The target was a bacterial phosphomannomutase, in this sequence: MTKLTCFKAYDIRGRLGEELNEDIAWRIGRAYGEYLKPKTIVLGGDVRLTSEALKLALAKGLQDAGVDVLDIGMSGTEEIYFATFHLGVDGGIEVTASHNPMDYNGMKLVREGARPISGDTGLRDVQRLAEAGDFPPVNEAARGSYRQISLRDAYIGHLLGYISVNNLTPLKLVFNAGNGAAGRSLTPSKRA

The starting design was an 83-residue minibinder: GIRRINFNTYPDPDDPNGRVVIISDPELFADVVEDEVEIVADNGQTVTMPLSVIRTFLRYAENGIDVIIYRDGDRLRPRLIER

Predicted starting complex, target first:
Amino acid sequence: MTKLTCFKAYDIRGRLGEELNEDIAWRIGRAYGEYLKPKTIVLGGDVRLTSEALKLALAKGLQDAGVDVLDIGMSGTEEIYFATFHLGVDGGIEVTASHNPMDYNGMKLVREGARPISGDTGLRDVQRLAEAGDFPPVNEAARGSYRQISLRDAYIGHLLGYISVNNLTPLKLVFNAGNGAAGRSLTPSKRA
Amino acid sequence: GIRRINFNTYPDPDDPNGRVVIISDPELFADVVEDEVEIVADNGQTVTMPLSVIRTFLRYAENGIDVIIYRDGDRLRPRLIER
Repeated sequence: MTKLTCFKAYDIRGRLGEELNEDIAWRIGRAYGEYLKPKTIVLGGDVRLTSEALKLALAKGLQDAGVDVLDIGMSGTEEIYFATFHLGVDGGIEVTASHNPMDYNGMKLVREGARPISGDTGLRDVQRLAEAGDFPPVNEAARGSYRQISLRDAYIGHLLGYISVNNLTPLKLVFNAGNGAAGRSLTPSKRA
Repeated sequence: GIRRINFNTYPDPDDPNGRVVIISDPELFADVVEDEVEIVADNGQTVTMPLSVIRTFLRYAENGIDVIIYRDGDRLRPRLIER
């Protein structure tokens, strides 16, 4: 039995290399698949390069457990929760460092309906299976599929429901990475 | 609560009667503690949304996906532009 210190009370977090790596991500994916026995799981990851590597190792572990994987690409945790509910799949995993230092990463796990998997709700069971590592032999004929999909249009459409437009049309809002300085104007204005 | 933030507007190249607010700088929102932000355009128009929605759209933009929100008739519509 291998001790996996990346399992915390509510999620997975660990120092890269020592506590969390691609081999451990594979074990987590395999253990999640054996524990939940899902048909289909959605995966996403944040912007870090290490998140993509861990996500793909997770996907391989899930597939080896017979689980189909839908990869929504670069995403936030809220997007995985939305995706799990919107697609009606059996769960989801987001690979995210969140606010941790650059040499860390982590995972947040949900089951059907985007219900959290935390210490008392399944995370300890996933940990136990991953630490034991005595998985059945991989059934190559039953390996799950892997597909990349985009839910951006659906997710942004969902977010529009929170916007109140209390004024005259037409006003267009553009969110971009341009020069960005609010209040920088050749035509000063500006009252409250 | 609601935090009010003023923005300049610019002519909309796609609509001679339209105006555009450009939102690019996450630092404008760094000290916001309110749940919602009211975007106050210099032409008197306003749009209110949760701070979390603004941060999500800015995260998309930071990752190379510009988000455009516009009114089409009676509905709001998004347009996503990948760079």

The site centred on a target strand, L171 to F175, with which binder strands 2 and 5 made backbone hydrogen bonds. Beside it lay a loop spanning I163 to P170 and a helix presenting I156, L159 and L160, with the charged E79 and R152 nearby. All structures and changes in binding described here were predicted by computation, not measured.

## Variant 1: V20L and I68V

Lengthening V20 in strand 2 and shortening I68 in strand 5 left the ranking about where it was. Both residues had rested against the target's K172 and V174. Afterwards L20 touched only K172 and V68 only V174, so the pair still covered both, which may explain the tie. The starting design remained the working design.

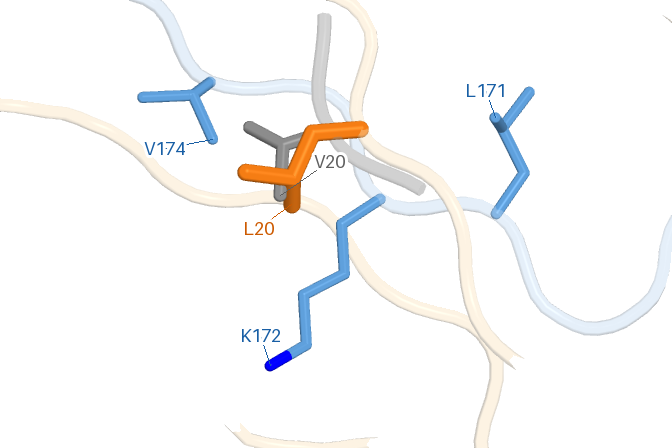
V20L near the target's L171, K172 and V174, with the old side chain in gray, the new one in orange and target residues in blue. Dashes in these pictures mark polar contacts in a single prediction; the text counts only contacts that most of the models share.

## Variant 2: N6P

With N6P in strand 1, the design ranked much the same. The asparagine had hydrogen-bonded to the backbone of the target's R191 and touched A192, whereas proline made no lasting contact. These contacts at the end of the target chain apparently contributed little. The change was not kept.

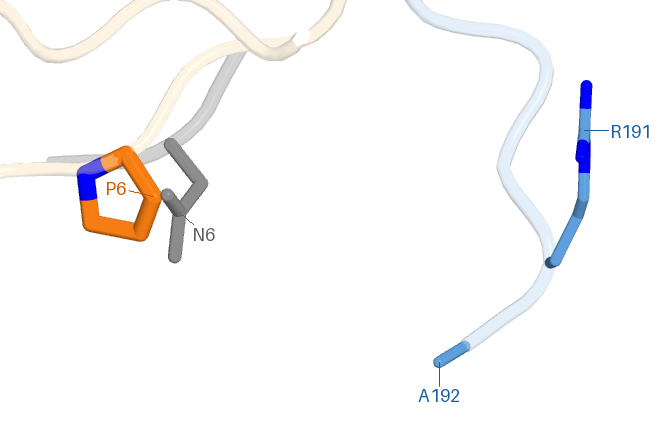
N6P beside the target's R191 and A192.

## Variant 3: I23V and P78N

Combining I23V in strand 2 with P78N in strand 6 gave what was expected to be a stronger binder. V23 kept the backbone bonds to the target's V174 and N176 and the contact with F175. N78 lay against the target's I156 and L160, as proline had.

These unchanged contacts did not explain the gain. Replacing proline restores a backbone NH and may have relaxed the strand, and elsewhere binder T46 gained a hydrogen bond to the target's N166. Both changes entered the working design.

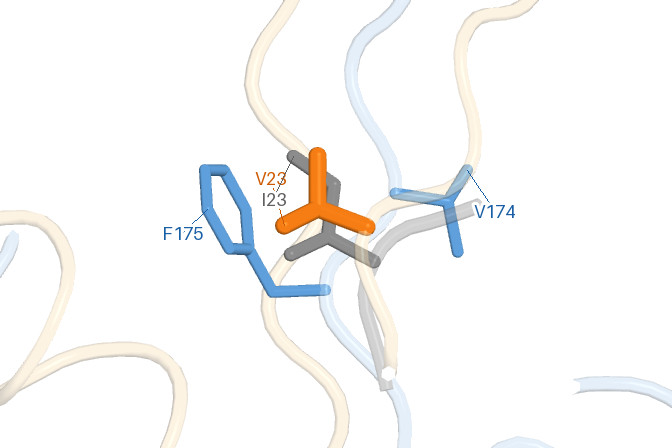
I23V with the target's V174 and F175.

## Variant 4: V20L and I69L

The pairing of V20L with I69L ranked lower and was dropped. L20 touched the target's K172 but not V174. In strand 5, L69 kept its backbone bond to the target's L173, but its side chain contact shifted from L160 to F175. Since V20L had been tolerated in variant 1, suspicion fell on I69L, though it was not tested alone. Isoleucine branches close to the backbone and generally suits strands better than leucine.

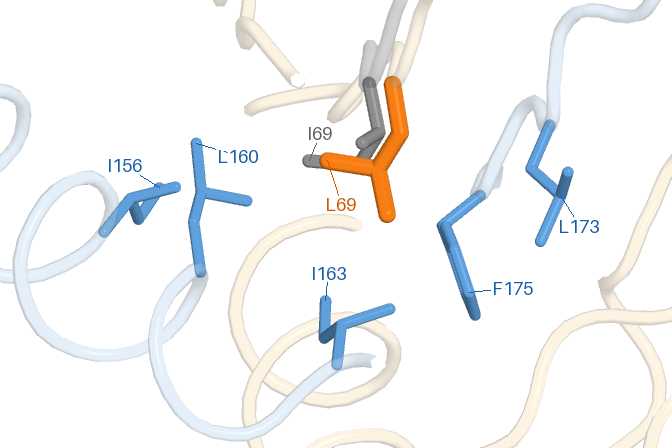
I69L among the target's I156, L160, I163, L173 and F175.

## Variant 5: R71N

R71N, in strand 5, was expected to make a stronger binder. The arginine had hydrogen-bonded to the backbone of the target's N167, while asparagine only grazed L168 and L171. Meanwhile, the backbone of binder G44 gained a hydrogen bond to the target's N166. A shorter, uncharged side chain may have let that target loop settle against the binder. N71 joined the working design.

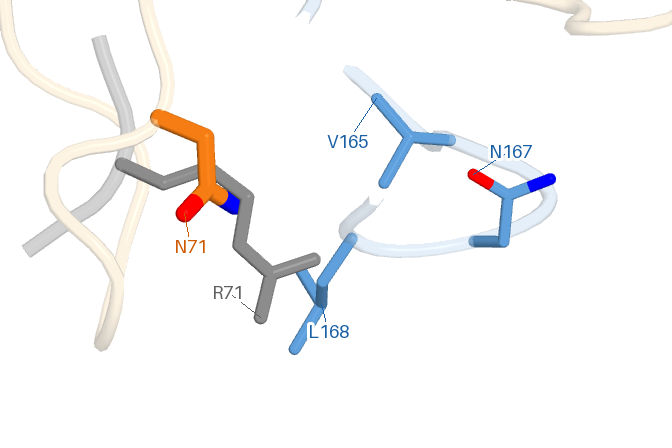
R71N near the target's V165, N167 and L168.

## Variant 6: R19H

Substituting R19H in strand 2 made no real difference to the ranking. Arginine had formed backbone bonds with the target's P170 and K172, and histidine kept only the latter. A position that binds through its backbone may care little about its side chain. R19 stayed.

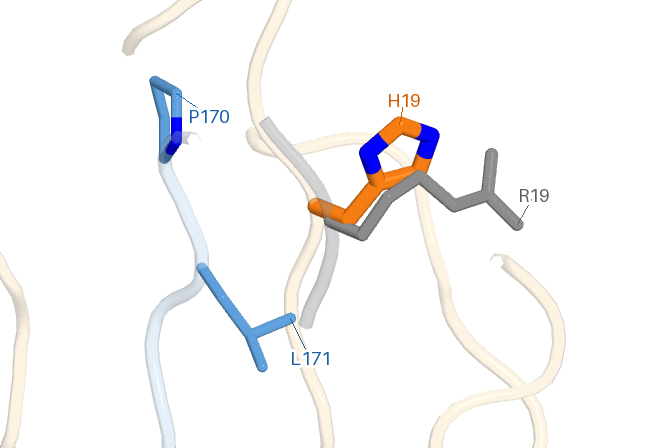
R19H next to the target's P170 and L171.

## Variant 7: Q45Y and Y60W

Q45Y in strand 4 and Y60W in helix 2 together produced what was expected to be a weaker binder. Q45 had hydrogen-bonded to the target's N167 and the backbone of T169, whereas tyrosine simply leaned on V165, N167 and L171. W60 still covered the target's R152 and I156 and reached Y155, but lost the hydrogen bond to E79. Added aromatic surface seemingly failed to repay the lost polar contacts, although either change could have been responsible. Neither was kept.

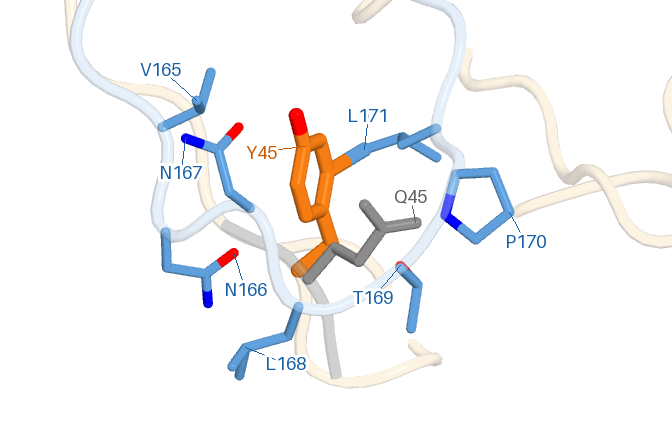
Q45Y along the target's V165 to L171.

## Variant 8: V23I

Restoring the original isoleucine with V23I left the design ranking about level. Both residues made backbone bonds to the target's V174 and N176 and touched F175. The extra methyl group seemed unimportant, pointing to P78N as the likelier source of the gain in variant 3. The working design kept V23.

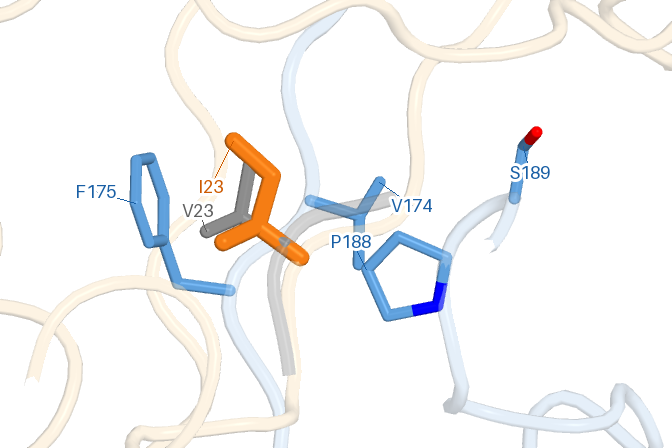
V23I with the target's V174, F175, P188 and S189.

## Variant 9: L76V and L80F

Two changes in strand 6, L76V and L80F, sent the design far lower in the ranking. V76 still met the target's V165 but no longer reached I163. F80 touched the same target residues as leucine had: R152, D153 and I156. The smaller residue may have left a gap, or the rigid ring may have crowded the target helix. Both leucines were retained.

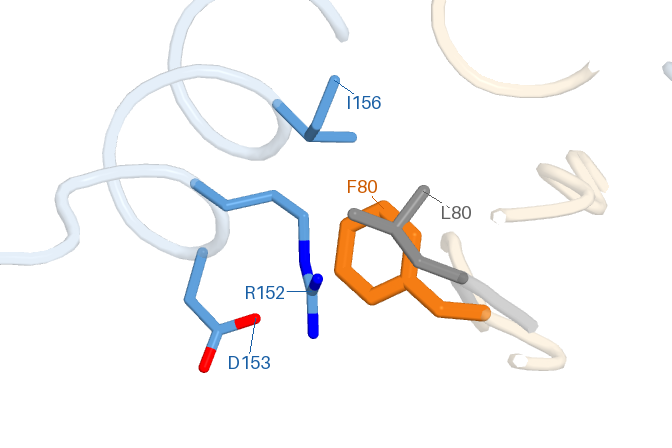
L80F against the target's R152, D153 and I156.

## Variant 10: A61V

After A61V in helix 2, the design was expected to bind about as well as before. Alanine had touched only the target's N176, and valine added F175 and A177. However, binder M49 lost contact with the target's F175, and binder F57 with L159, so the extra bulk may merely have redistributed the packing. A61 stayed.

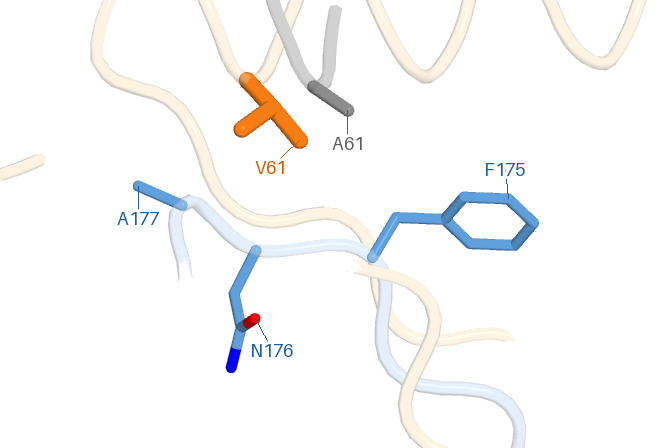
A61V beside the target's F175, N176 and A177.

## Variant 11: V23R and Q45F

The variant carrying V23R and Q45F ranked about the same. R23 gave up its backbone bonds to the target strand and only brushed L186 and T187, but binder I22 took over a bond to V174, perhaps compensating. F45 touched the target's L171 and made neither of glutamine's hydrogen bonds. Those bonds therefore looked dispensable, shifting suspicion in variant 7 toward Y60W. Neither change was adopted.

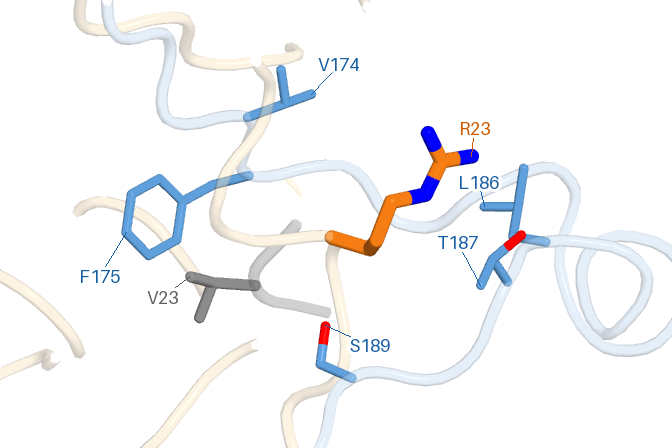
V23R near the target's V174, F175, L186, T187 and S189.

## Variant 12: F7H and V67K

With F7H in strand 1 and V67K in strand 5, the design was expected to be a much weaker binder. F7 had only skimmed the target's S189, and histidine made no persistent contact. K67 kept the backbone bond to the target's F175 but pushed its side chain against I156 and F175. Burying a charge among hydrophobic residues is costly, making this the likelier cause, though F7H could also have disturbed the binder's fold. Both were discarded.

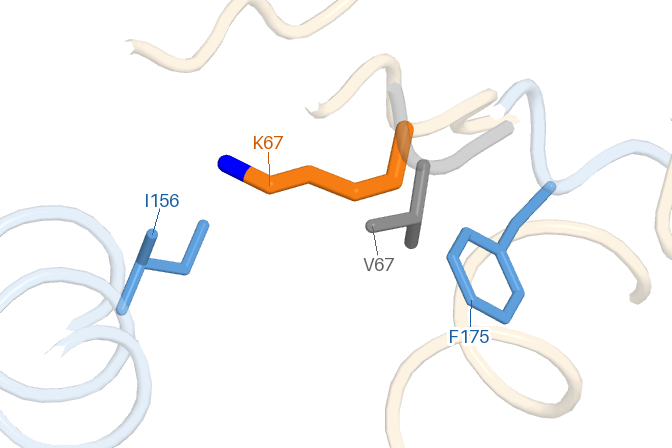
V67K with the target's I156 and F175.

## Variant 13: D14Q

The loop change D14Q ranked alongside the working design and was not carried forward. A salt bridge to the target's K172 became a hydrogen bond. With binder D12 also pairing with that lysine, a second negative charge was probably unnecessary.

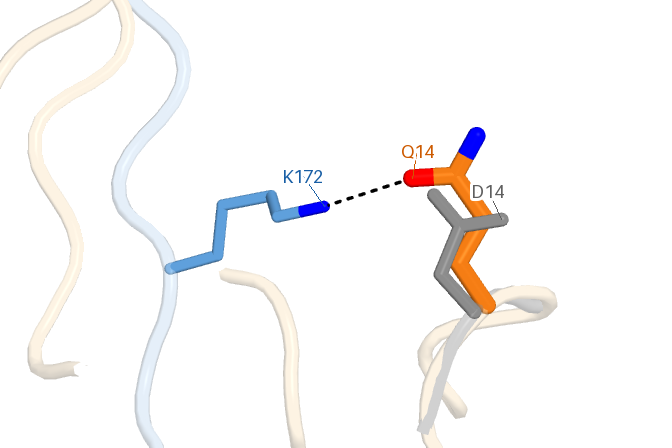
D14Q beside the target's K172.

## Variant 14: R59P and N71F

Introducing R59P and N71F gave a design that ranked far lower. In helix 2, P59 lost arginine's salt bridge to the target's E79 and scarcely reached M74. Proline also tends to break helices, and neighbouring Y60 lost its packing against E79. F71 pressed on the target's V165, L168, T169 and P170, adding bulk where a smaller residue had helped. Either change could have done the damage, and neither was kept.

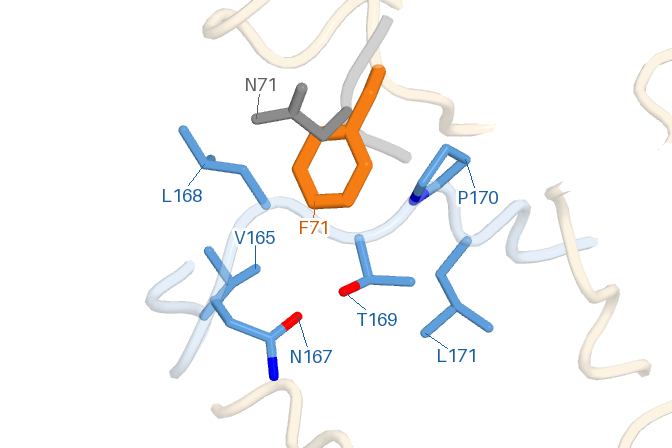
N71F against the target's V165 and N167 to L171.

## Variant 15: T9I and R83M

The ranking hardly moved with T9I and R83M. Binder position 9 only grazed the target's L171 before and after, and position 83 lost a faint contact with A177. Both loop residues were probably too peripheral for added hydrophobicity to help. The working design was unchanged.

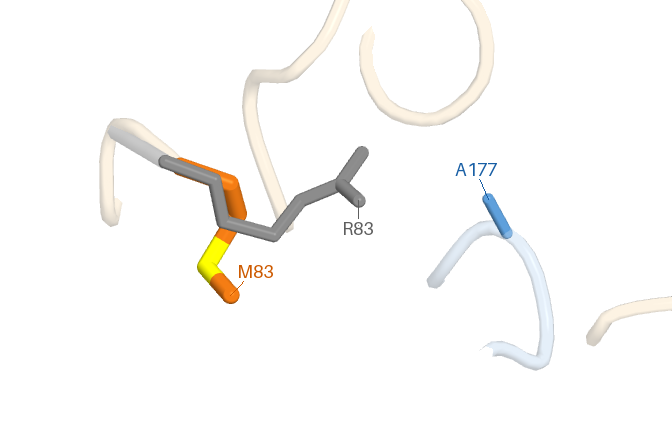
R83M near the target's A177.

## Variant 16: I68T and R77I

I68T in strand 5, together with R77I in strand 6, was expected to yield a weaker binder. T68 still touched the target's K172, and position 77 remained at the fringe of L160, so these contacts did not explain the drop. Threonine may have been too polar for a spot that had tolerated valine, or the binder itself may have needed its arginine. Both changes were dropped.

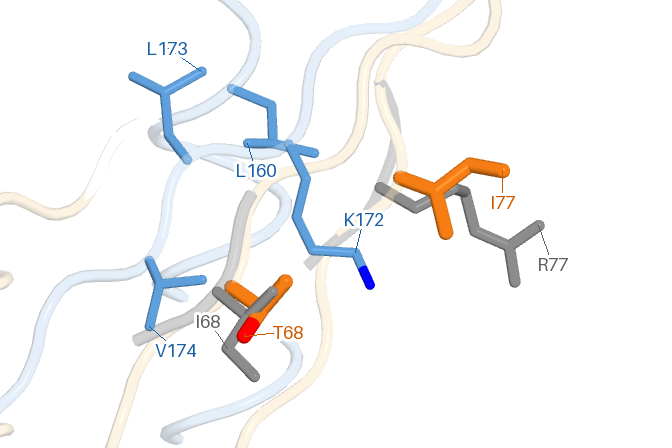
I68T and R77I with the target's L160, K172, L173 and V174.

## Variant 17: Y60M

On its own, Y60M in helix 2 ranked lower. Methionine preserved contact with the target's R152 and I156 but lost both the packing and the hydrogen bond with E79. Tryptophan had lost these too, suggesting that tyrosine fitted because its ring covered the nonpolar surface while its hydroxyl reached the glutamate. Y60 stayed.

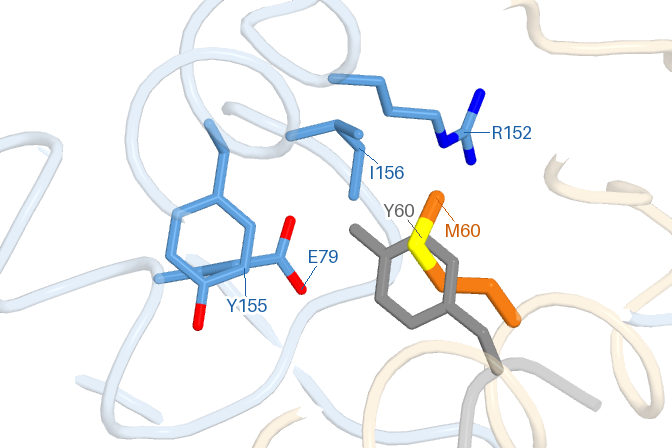
Y60M among the target's E79, R152, Y155 and I156.

## The final design

The best design was variant 5, carrying I23V, R71N and P78N. It ranked far higher than the start, and its interface was predicted with confidence.

Its sequence was: GIRRINFNTYPDPDDPNGRVVIVSDPELFADVVEDEVEIVADNGQTVTMPLSVIRTFLRYAENGIDVIIYNDGDRLRNRLIER

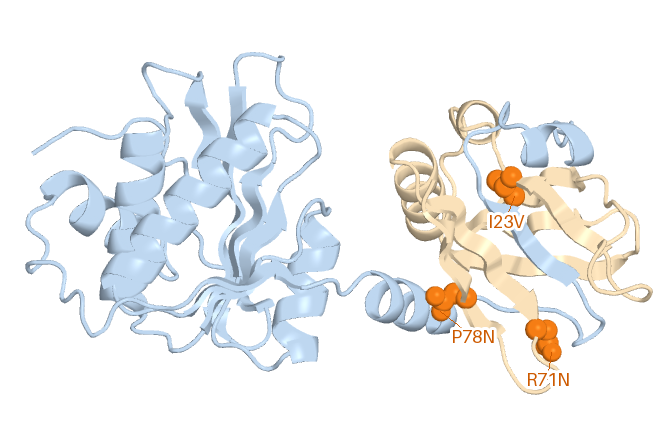
The final complex, with the target in pale blue, the binder in pale orange and side chains that differ from the start as orange spheres.

## What the target wants

The predictions favored a binder that paired its backbone with the target's K172 to N176, through binder positions 19, 21, 23, 67 and 69, and with the S164 to N166 loop through strand 4. Hydrophobic binder residues M49, F57, I69, L76 and L80 covered the patch formed by the target's I156, L159, L160, I163 and F175. At the target's E79, the preferred arrangement was a tyrosine at binder position 60, with R59 supplying a salt bridge alongside.

Asparagine was favored over arginine at binder position 71, and probably over proline at 78. Positions 6, 14, 19 and 23 tolerated substitution without gain. Though the evidence came from paired changes, the predictions argued against a charge at 67, proline in helix 2, a bulky ring at 71, and reshaping the aliphatic side chains at 69, 76 and 80.